Q: The target is a helix-turn-helix protein from Oscillospiraceae, possibly a single domain of it: MRAYLVELRKKHDLSQQDVADYVGISRQYYNAIENGIRQKKMDVTLITKFADLFKTSLQRICDAESEWQDENQ

The starting binder is an antibody Fv: VH: EVQLVESGGGLVQPGGSLRLSCAASGYTFTSYGINWVRQAPGKGLEWVGWINAGTGKPTYAADFKRRFTFSLDTSKSTAYLQMNSLRAEDTAVYYCAKGILPTGSGPLLLDVWGQGTLVTVSS VL: DIQLTQSPSSLSASVGDRVTITCSASQDISKFLNWYQQKPGKAPKVLIYFAKMSQSGVPSRFSGSGSGTDFTLTISSLQPEDFATYYCQQGDYYGSTFGQGTKVEIK

Predicted complex (target, then binder):
């Protein structure tokens, strides 16, 4: 599970459907991303849209993703 | 499926002009940048510039801003590179690439590229 | 203008070798260094973004590291399909530069 995505989404009071709509994917695909099943190597376009939506720097969200990948190889 | 297709390359004499096209599909055209990158035969990649497909604002590398102009037709999801006063040194394969829009201090990244179109400037 | 200098300019290696390519920036660019692969007759494609993030679909043998001015691309076990030229790149809203390229040839 990508806890950083769950925390950012909840901090902004967004549903999984809200995030999925913003980035242009299905809610099911976003749920799989959030649970670590999809995007084990994160597509740069996608993480850039997350940074934009959650109003965080691209560097910060990439650092969080890198930490998740290091823990979940 | 994101796809970019360049066209309009060909043989042109020194001092001539040529317009290249970059037709984009499979994504929201106005949400990204279109970058132009060229590669002379046997040489490395050289960034020419980019245009914001949403605002139409271009940014040129210094060496090109006098002779090269970017434009758009958003109704066709197409970007254009107008090249004027062409020289032999402009001979290259010209690529267009979808760019992640740099926001503030955010970096420029070219995630999907076309296959390129060859421009030959020869007398 | 930020200069990117790659080393080596070319190399020959055998299948299975560990290959290391470096990119040095003329000034601090934080982690904003990207790596591209270009096979003969093809367009470049992104391998690594922001120094160490692997793009979706890139094999795990490719990894990136570095920050500031010194960056490295590593191929842990070279495969026949890795015969290509590799470029580092940086850029922002105002402009972009590429390194001169590193050609990797299979022995």
């Amino acid at each position: 599970m990508r806890a950083y995505l769950v925390e950012l989404r909840k901090k902004h009071d967004l549903s999984q459907q809200d995030v999925a709509d913003y980035v242009g994917i299905s809610r099911q695909y976003y749920n799989a991303i959030e649970n670590g099943i999809r995007q084990k190597k994160m597509d740069v376009t996608l993480i850039t849209k997350f940074a934009d939506l959650f109003k965080t720097s691209l560097q910060r969200i990439c650092d969080a993703e890198s930490e998740w990948q290091d823990e979940n190889q | 499926e994101v796809q970019l297709v360049e066209s309009g390359g060909g043989l042109v004499q020194p001092g001539g002009s040529l317009r290249l096209s970059c037709a984009a599909s499979g994504y929201t055209f106005t949400s990204y940048g279109i970058n132009w990158v060229r590669q002379a035969p046997g040489k490395g990649l050289e960034w020419v510039g980019w245009i914001n497909a949403g605002t139409g604002k271009p940014t040129y590398a210094a060496d090109f801003k006098r002779r090269f102009t970017f434009s758009l037709d958003t109704s066709k999801s197409t970007a254009y590179l107008q090249m004027n006063s062409l020289r032999a040194e402009d001979t290259a394969v010209y690529y267009c690439a979808k760019g992640i829009l740099p926001t503030g201090s955010g970096p420029l990244l070219l995630d999907v590229w076309g296959q390129g179109t060859l421009v030959t400037v020869s007398s | 203008d930020i200069q990117l200098t790659q080393s080596p300019s070319s190399l020959s290696a055998s299948v299975g070798d560990r290959v290391t390519i470096t990119c040095s920036a003329s000034q601090d660019i934080s982690k904003f260094l990207n790596w591209y692969q270009q096979k003969p007759g093809k367009a470049p494609k992104v391998l690594i973004y922001f120094a160490k993030m692997s793009q979706s679909g890139v094999p795990s043998r490719f990894s990136g590291s570095g920050s500031g001015t010194d960056f490295t691309l590593t191929i842990s076990s070279l495969q026949p399909e890795d015969f290509a030229t590799y470029y580092c790149q940086q850029g922002d809203y105002y402009g972009s530069t590429f390194g001169q390229g590193t050609k990797v040839e299979i022995k």

How does it sit?

A: All structures and binding effects here are computed, not measured. Numbering runs sequentially along the heavy chain (HC), light chain (LC) and target. LC CDR-L2 and nearby framework residues lie across the target's K41 to D43 loop and helical residues including V44, I47, L58 and C62. CDR-L1 reaches target Q59 and D63, while HC CDR-H3 meets target V44, T45 and T48.

Q: The first round is LC F50->Y + Q55->W, both in CDR-L2. F50 rests on target L58 and C62; Q55 touches target D43 and V44, hydrogen-bonding to D43 and the V44 backbone. How does recognition change?

A: Predicted recognition suffers greatly, and no reliable binding pose emerges. A hydroxyl may suit the nonpolar patch poorly, or tryptophan may be too bulky to stand in for glutamine. The starting sequence remains the working design.

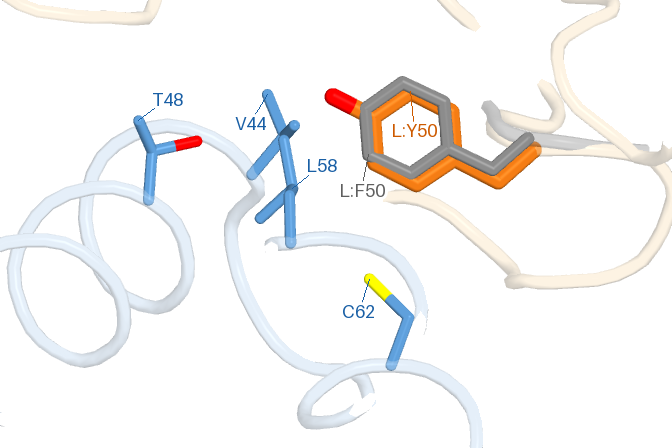
LC F50->Y overlaid on the earlier pose near target V44, T48, L58 and C62, with the old side chain gray, the new one orange and target residues blue. The close-ups each come from a single predicted structure, whose polar contacts are dashed; the text goes by what most predictions agree on, which may be fewer bonds.

Q: LC S56 in CDR-L2 lies against target D43. Is S56->Y favourable for binding?

A: No, it is predicted to be unfavourable and is dropped. The pose becomes uncertain, so contacts offer no explanation.

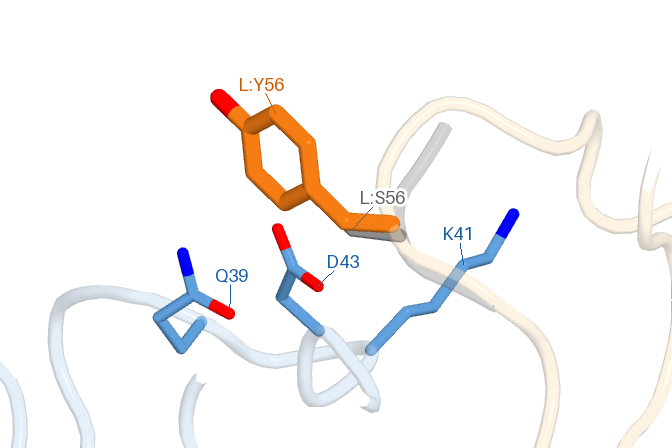
LC S56->Y beside target Q39, K41 and D43.

Q: HC I100 in CDR-H3 touches target T45 and T48, and LC M53 in CDR-L2 touches target C62, E65 and S66. Does HC I100->Y + LC M53->H favour complex formation?

A: It is strongly disfavoured in the model, with no dependable pose, and neither swap stays. Either ring might fit badly where an aliphatic side chain lay against a helix.

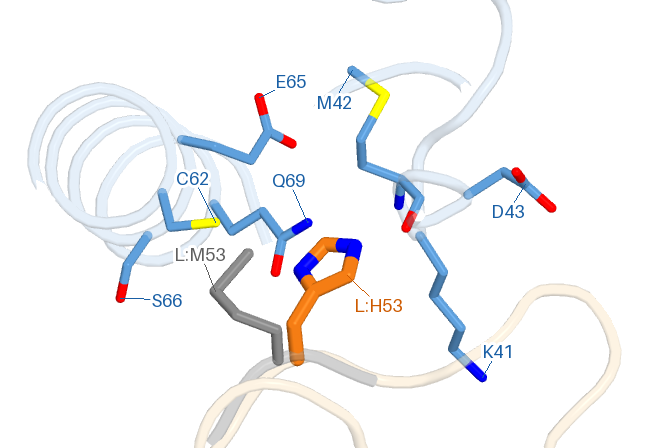
LC M53->H overlaid on the earlier pose near target C62, E65 and S66.

Q: LC K31 in CDR-L1 forms a salt bridge with target D63. What does K31->H do to recognition?

A: Predicted recognition improves, and H31 joins the working design. It leaves D63 for target Q59, while LC F32 gains target L58 and LC Y49 gains target D43. Better packing seems to outweigh losing the salt bridge, the HC K98 hydrogen bond to target T45, and the LC K52 and M53 contacts with target S66.

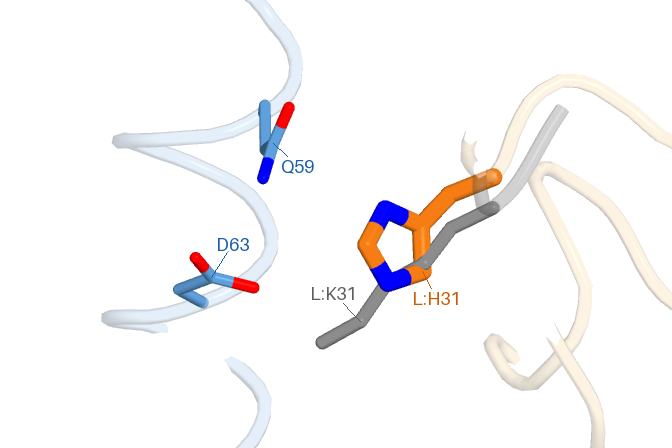
LC K31->H beside target Q59 and D63.

Q: Is LC S54->G a favourable swap? This CDR-L2 serine sits against target K41.

A: Yes, it is computed to be favourable and is kept. Glycine only grazes target K41 and M42. LC M53 regains target S66, and LC S60 loses its hydrogen bond to K41. These contacts hardly explain the gain, though glycine's flexibility may let the loop settle.

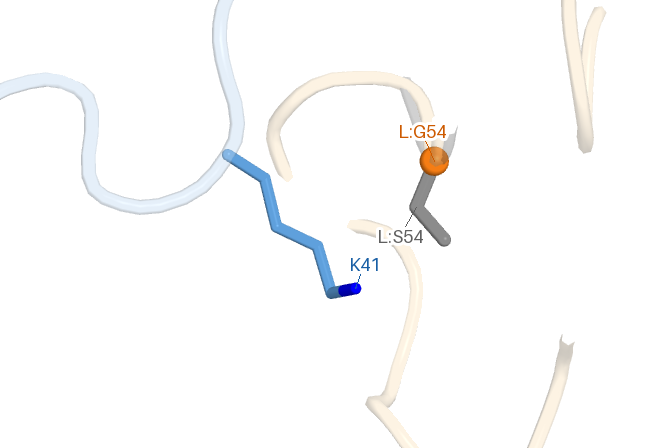
LC S54->G beside target K41.

Q: LC F50 now covers target V44, L58 and C62, and LC G54 skims target K41 and M42. Is the complex favoured by F50->L + G54->K?

A: It is heavily disfavoured in the prediction, which finds no trustworthy pose, so both are discarded. Leucine may cover the patch less fully, or the new lysine may repel target K41.

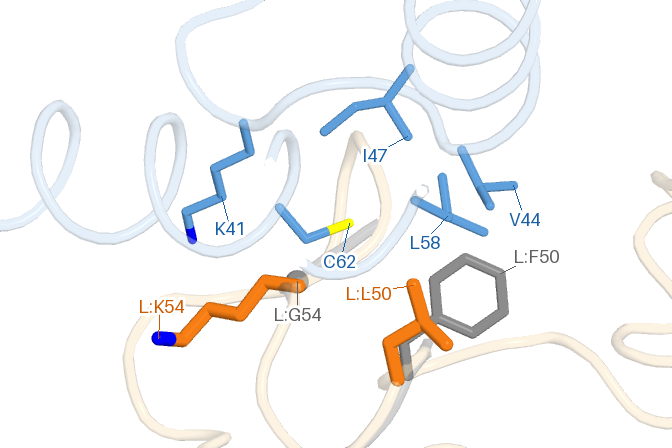
LC F50->L + G54->K near target K41, V44, I47, L58 and C62.

Q: How does recognition respond to LC F50->S + M53->I? F50 has those same partners, and M53 lies along target C62, E65 and S66.

A: Modelled recognition suffers severely, the placement is unresolved, and neither is kept. Serine probably leaves the nonpolar patch uncovered, though branched isoleucine could also fit worse than flexible methionine.

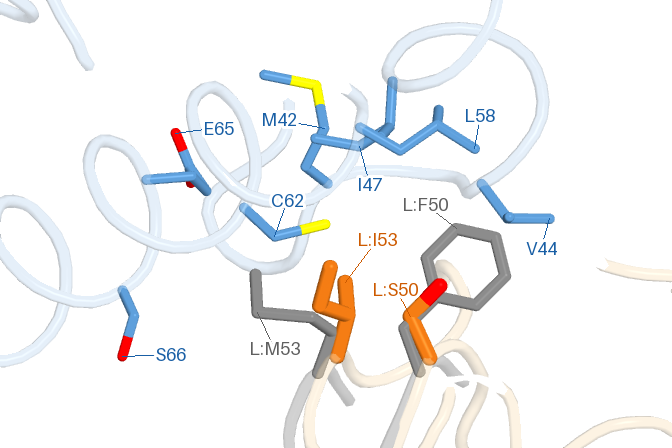
LC F50->S + M53->I overlaid on the earlier pose near target V44, L58, C62, E65 and S66.

Q: LC Q55 hydrogen-bonds to target D43 and the V44 backbone. Would Q55->I help binding?

A: No, it is predicted to be very unfavourable, leaving no credible pose, and Q55 stays. Isoleucine's side chain cannot hydrogen-bond, so glutamine's amide probably matters here, which would also fit the tryptophan result.

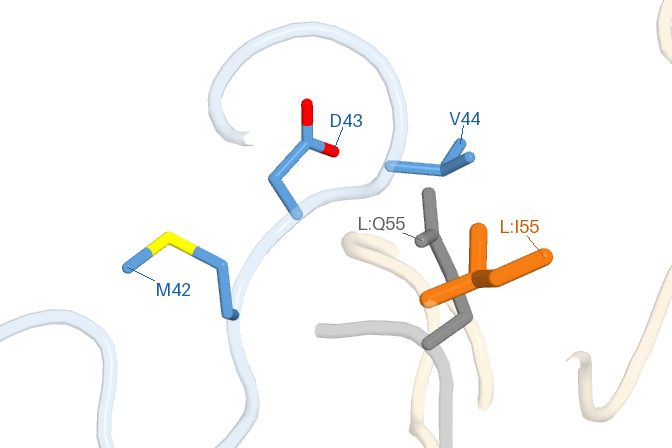
LC Q55->I beside target M42, D43 and V44.

Q: HC I100 now touches target V44, T45 and T48. Framework residue LC Y49 touches target D43, V44 and I47 and hydrogen-bonds to the M42 backbone. What of complex formation with HC I100->Y + LC Y49->F?

A: The model strongly disfavours it, and both are rejected. Y100 shifts to target T48, A51 and L58, bonding to the T56 and L58 backbones. F49 meets target V44, I47 and C62 but, lacking a hydroxyl, loses the M42 bond. LC K52 also loses a salt bridge it had formed with target D63. The new contacts apparently cannot compensate, though the blame cannot be divided.

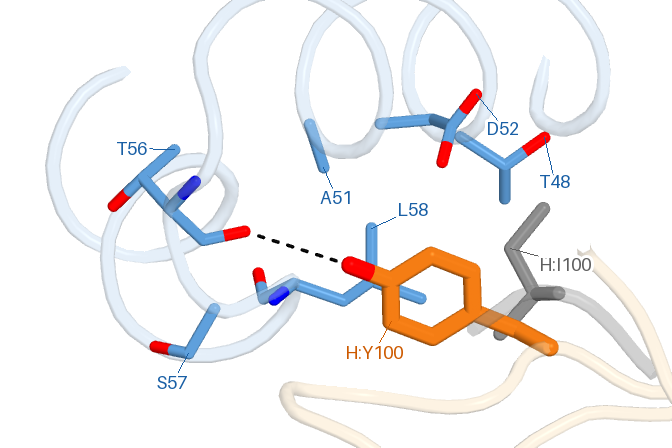
HC I100->Y, with the old binder overlaid on the new pose, near target T48, A51, T56 and L58.

Q: LC F32 in CDR-L1 leans on target L58, and LC G54 brushes target K41 and M42. How does F32->G + G54->N affect recognition?

A: Predicted recognition suffers badly, so the working design stands. N54 makes as little contact as glycine did, while G32 has no stable partner. LC H31 loses target Q59, and LC F50 trades target V44 for Q59. The missing ring is the likelier cause, though it is not isolated here.

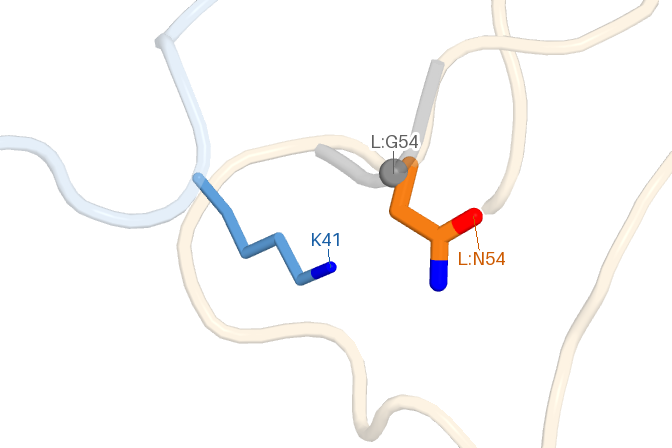
LC G54->N beside target K41.

Q: Is LC F50->Y + S56->D favourable, given F50 on target V44, L58 and C62, and S56 against target D43?

A: No, it is computed to be highly unfavourable, with no convincing pose, and is set aside. Aspartate may repel D43, or the added hydroxyl may again be at fault.

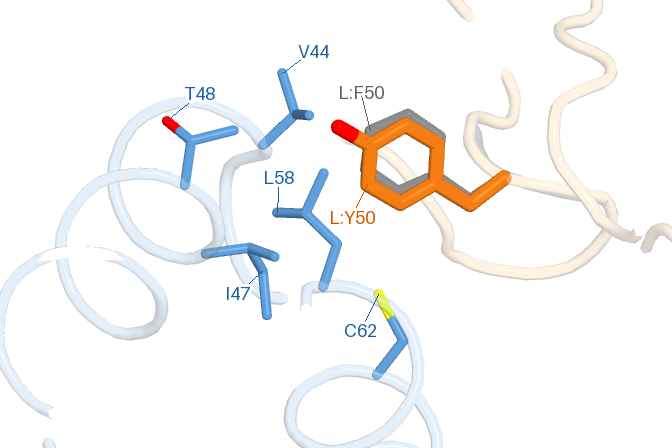
LC F50->Y overlaid on the earlier pose near target V44, I47, T48, L58 and C62.

Q: Does LC F32->Q, replacing the ring against target L58, favour the complex?

A: It is disfavoured in the prediction, and F32 stays. Glutamine finds no lasting contact, and LC H31 and F50 change partners just as with G32. A ring here probably both covers L58 and positions its neighbours.

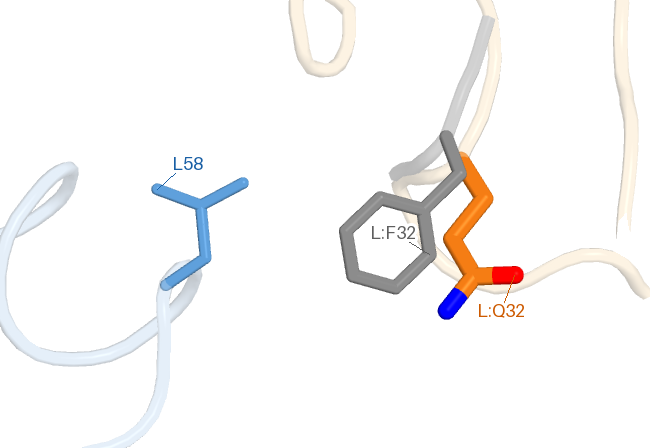
LC F32->Q beside target L58.

Q: What does HC I100->G do to recognition, with I100 resting on target V44, T45 and T48?

A: Modelled recognition suffers sharply and no clear pose remains, so I100 is retained. Glycine removes the nonpolar contact with this helix and may also loosen CDR-H3.

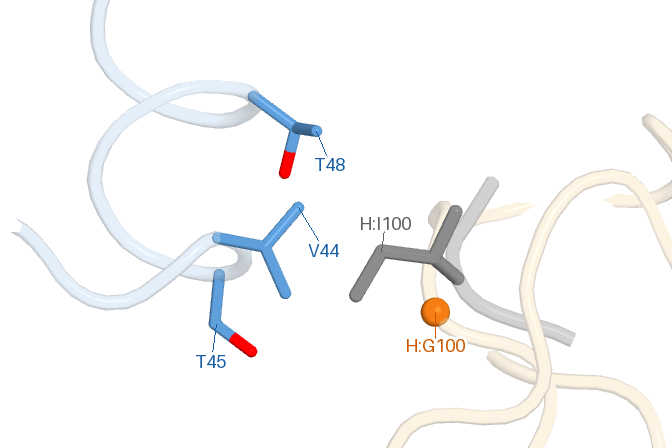
HC I100->G beside target V44, T45 and T48.

Q: LC F32 touches target L58, and LC S56 touches target D43. Is F32->Y + S56->Y favourable?

A: Yes, the prediction is favourable, and both enter the working design. Y32 keeps L58, and Y56 spans target Q39 and D43, although LC M53 loses target S66. Wider coverage of the loop may help, but S56->Y alone did worse in the starting design. Either Y32 supplies the gain, or Y56 depends on Y32 or the swaps kept since.

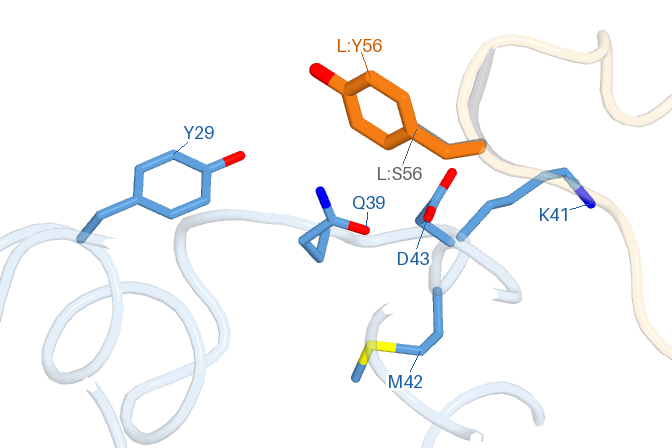
LC S56->Y near target Y29, Q39, K41, M42 and D43.

Q: HC K57 in CDR-H2 has no consistent target contact, and LC H31 touches target Q59. Is complex formation favoured by HC K57->E + LC H31->F?

A: It is favoured in the model, and both are carried forward. F31 reaches target L58 as well as Q59, while E57 still has no regular partner. The more hydrophobic ring is a plausible cause, but a contribution from the charge reversal cannot be excluded.

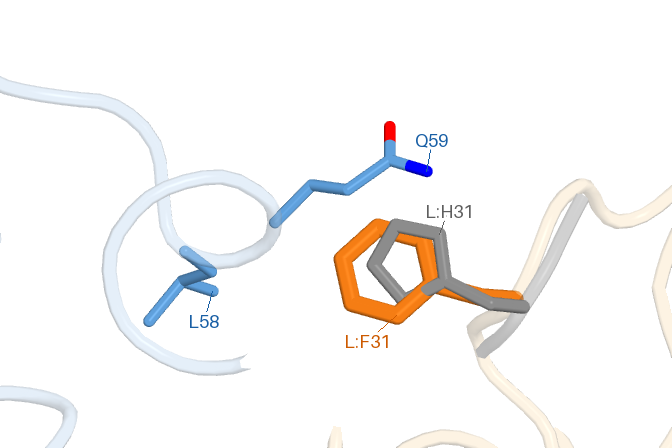
LC H31->F beside target L58 and Q59.

Q: How does recognition fare with LC F50->I, where the ring covers target V44, L58 and C62?

A: Predicted recognition suffers, and F50 stays. Isoleucine holds L58 and C62 but loses V44. LC F31 loses target L58, HC L101 loses target T48, and LC Y49 trades target D43 for C62, although HC D111 gains a hydrogen bond to target T45. Hydrophobicity alone seems insufficient without the ring's reach.

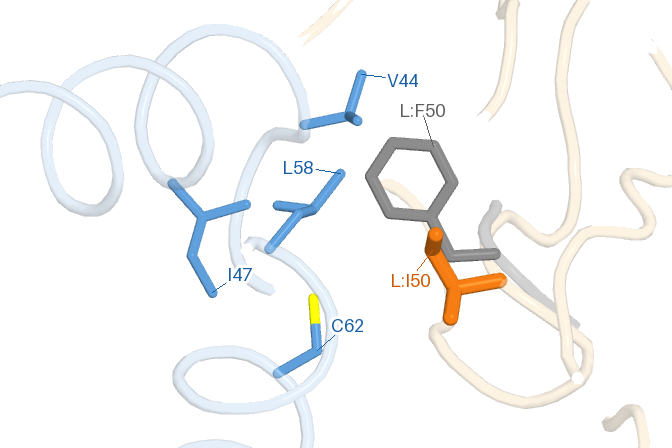
LC F50->I beside target V44, I47, L58 and C62.

Q: Which design is best overall?

A: The one carrying HC K57->E and LC K31->F + F32->Y + S54->G + S56->Y. It is predicted to bind far better than the start, with a confidently modelled interface.

Its sequence is: VH: EVQLVESGGGLVQPGGSLRLSCAASGYTFTSYGINWVRQAPGKGLEWVGWINAGTGEPTYAADFKRRFTFSLDTSKSTAYLQMNSLRAEDTAVYYCAKGILPTGSGPLLLDVWGQGTLVTVSS VL: DIQLTQSPSSLSASVGDRVTITCSASQDISFYLNWYQQKPGKAPKVLIYFAKMGQYGVPSRFSGSGSGTDFTLTISSLQPEDFATYYCQQGDYYGSTFGQGTKVEIK

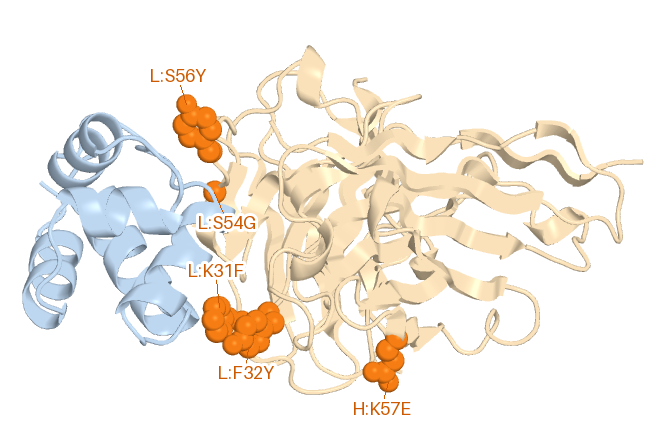
The whole final complex, with the target pale blue, the binder pale orange and side chains that differ from the start as orange spheres.

Q: What does this target want from a binder?

A: The predictions favour nonpolar coverage of its helices: LC F50 across target V44, L58 and C62, HC I100 on target V44, T45 and T48, and aromatic rings at LC 31 and 32 near target L58 and Q59. HC L101 and L109 and LC M53 add packing, and LC K52 pairs with target D63.

Around the target's loop they favour hydrogen bonds, from LC Y49 to the M42 backbone and from LC Q55 to the V44 backbone. Glycine suits LC 54, while tyrosine at LC 56 appears to depend on its context.

They argue against losing the ring at LC 32 or 50, stripping the side chain from HC 100, or replacing the amide at LC 55 with a nonpolar group. Like charges facing target K41 or D43, and tyrosine at LC 50 or HC 100, also look risky, though these appear only in paired swaps.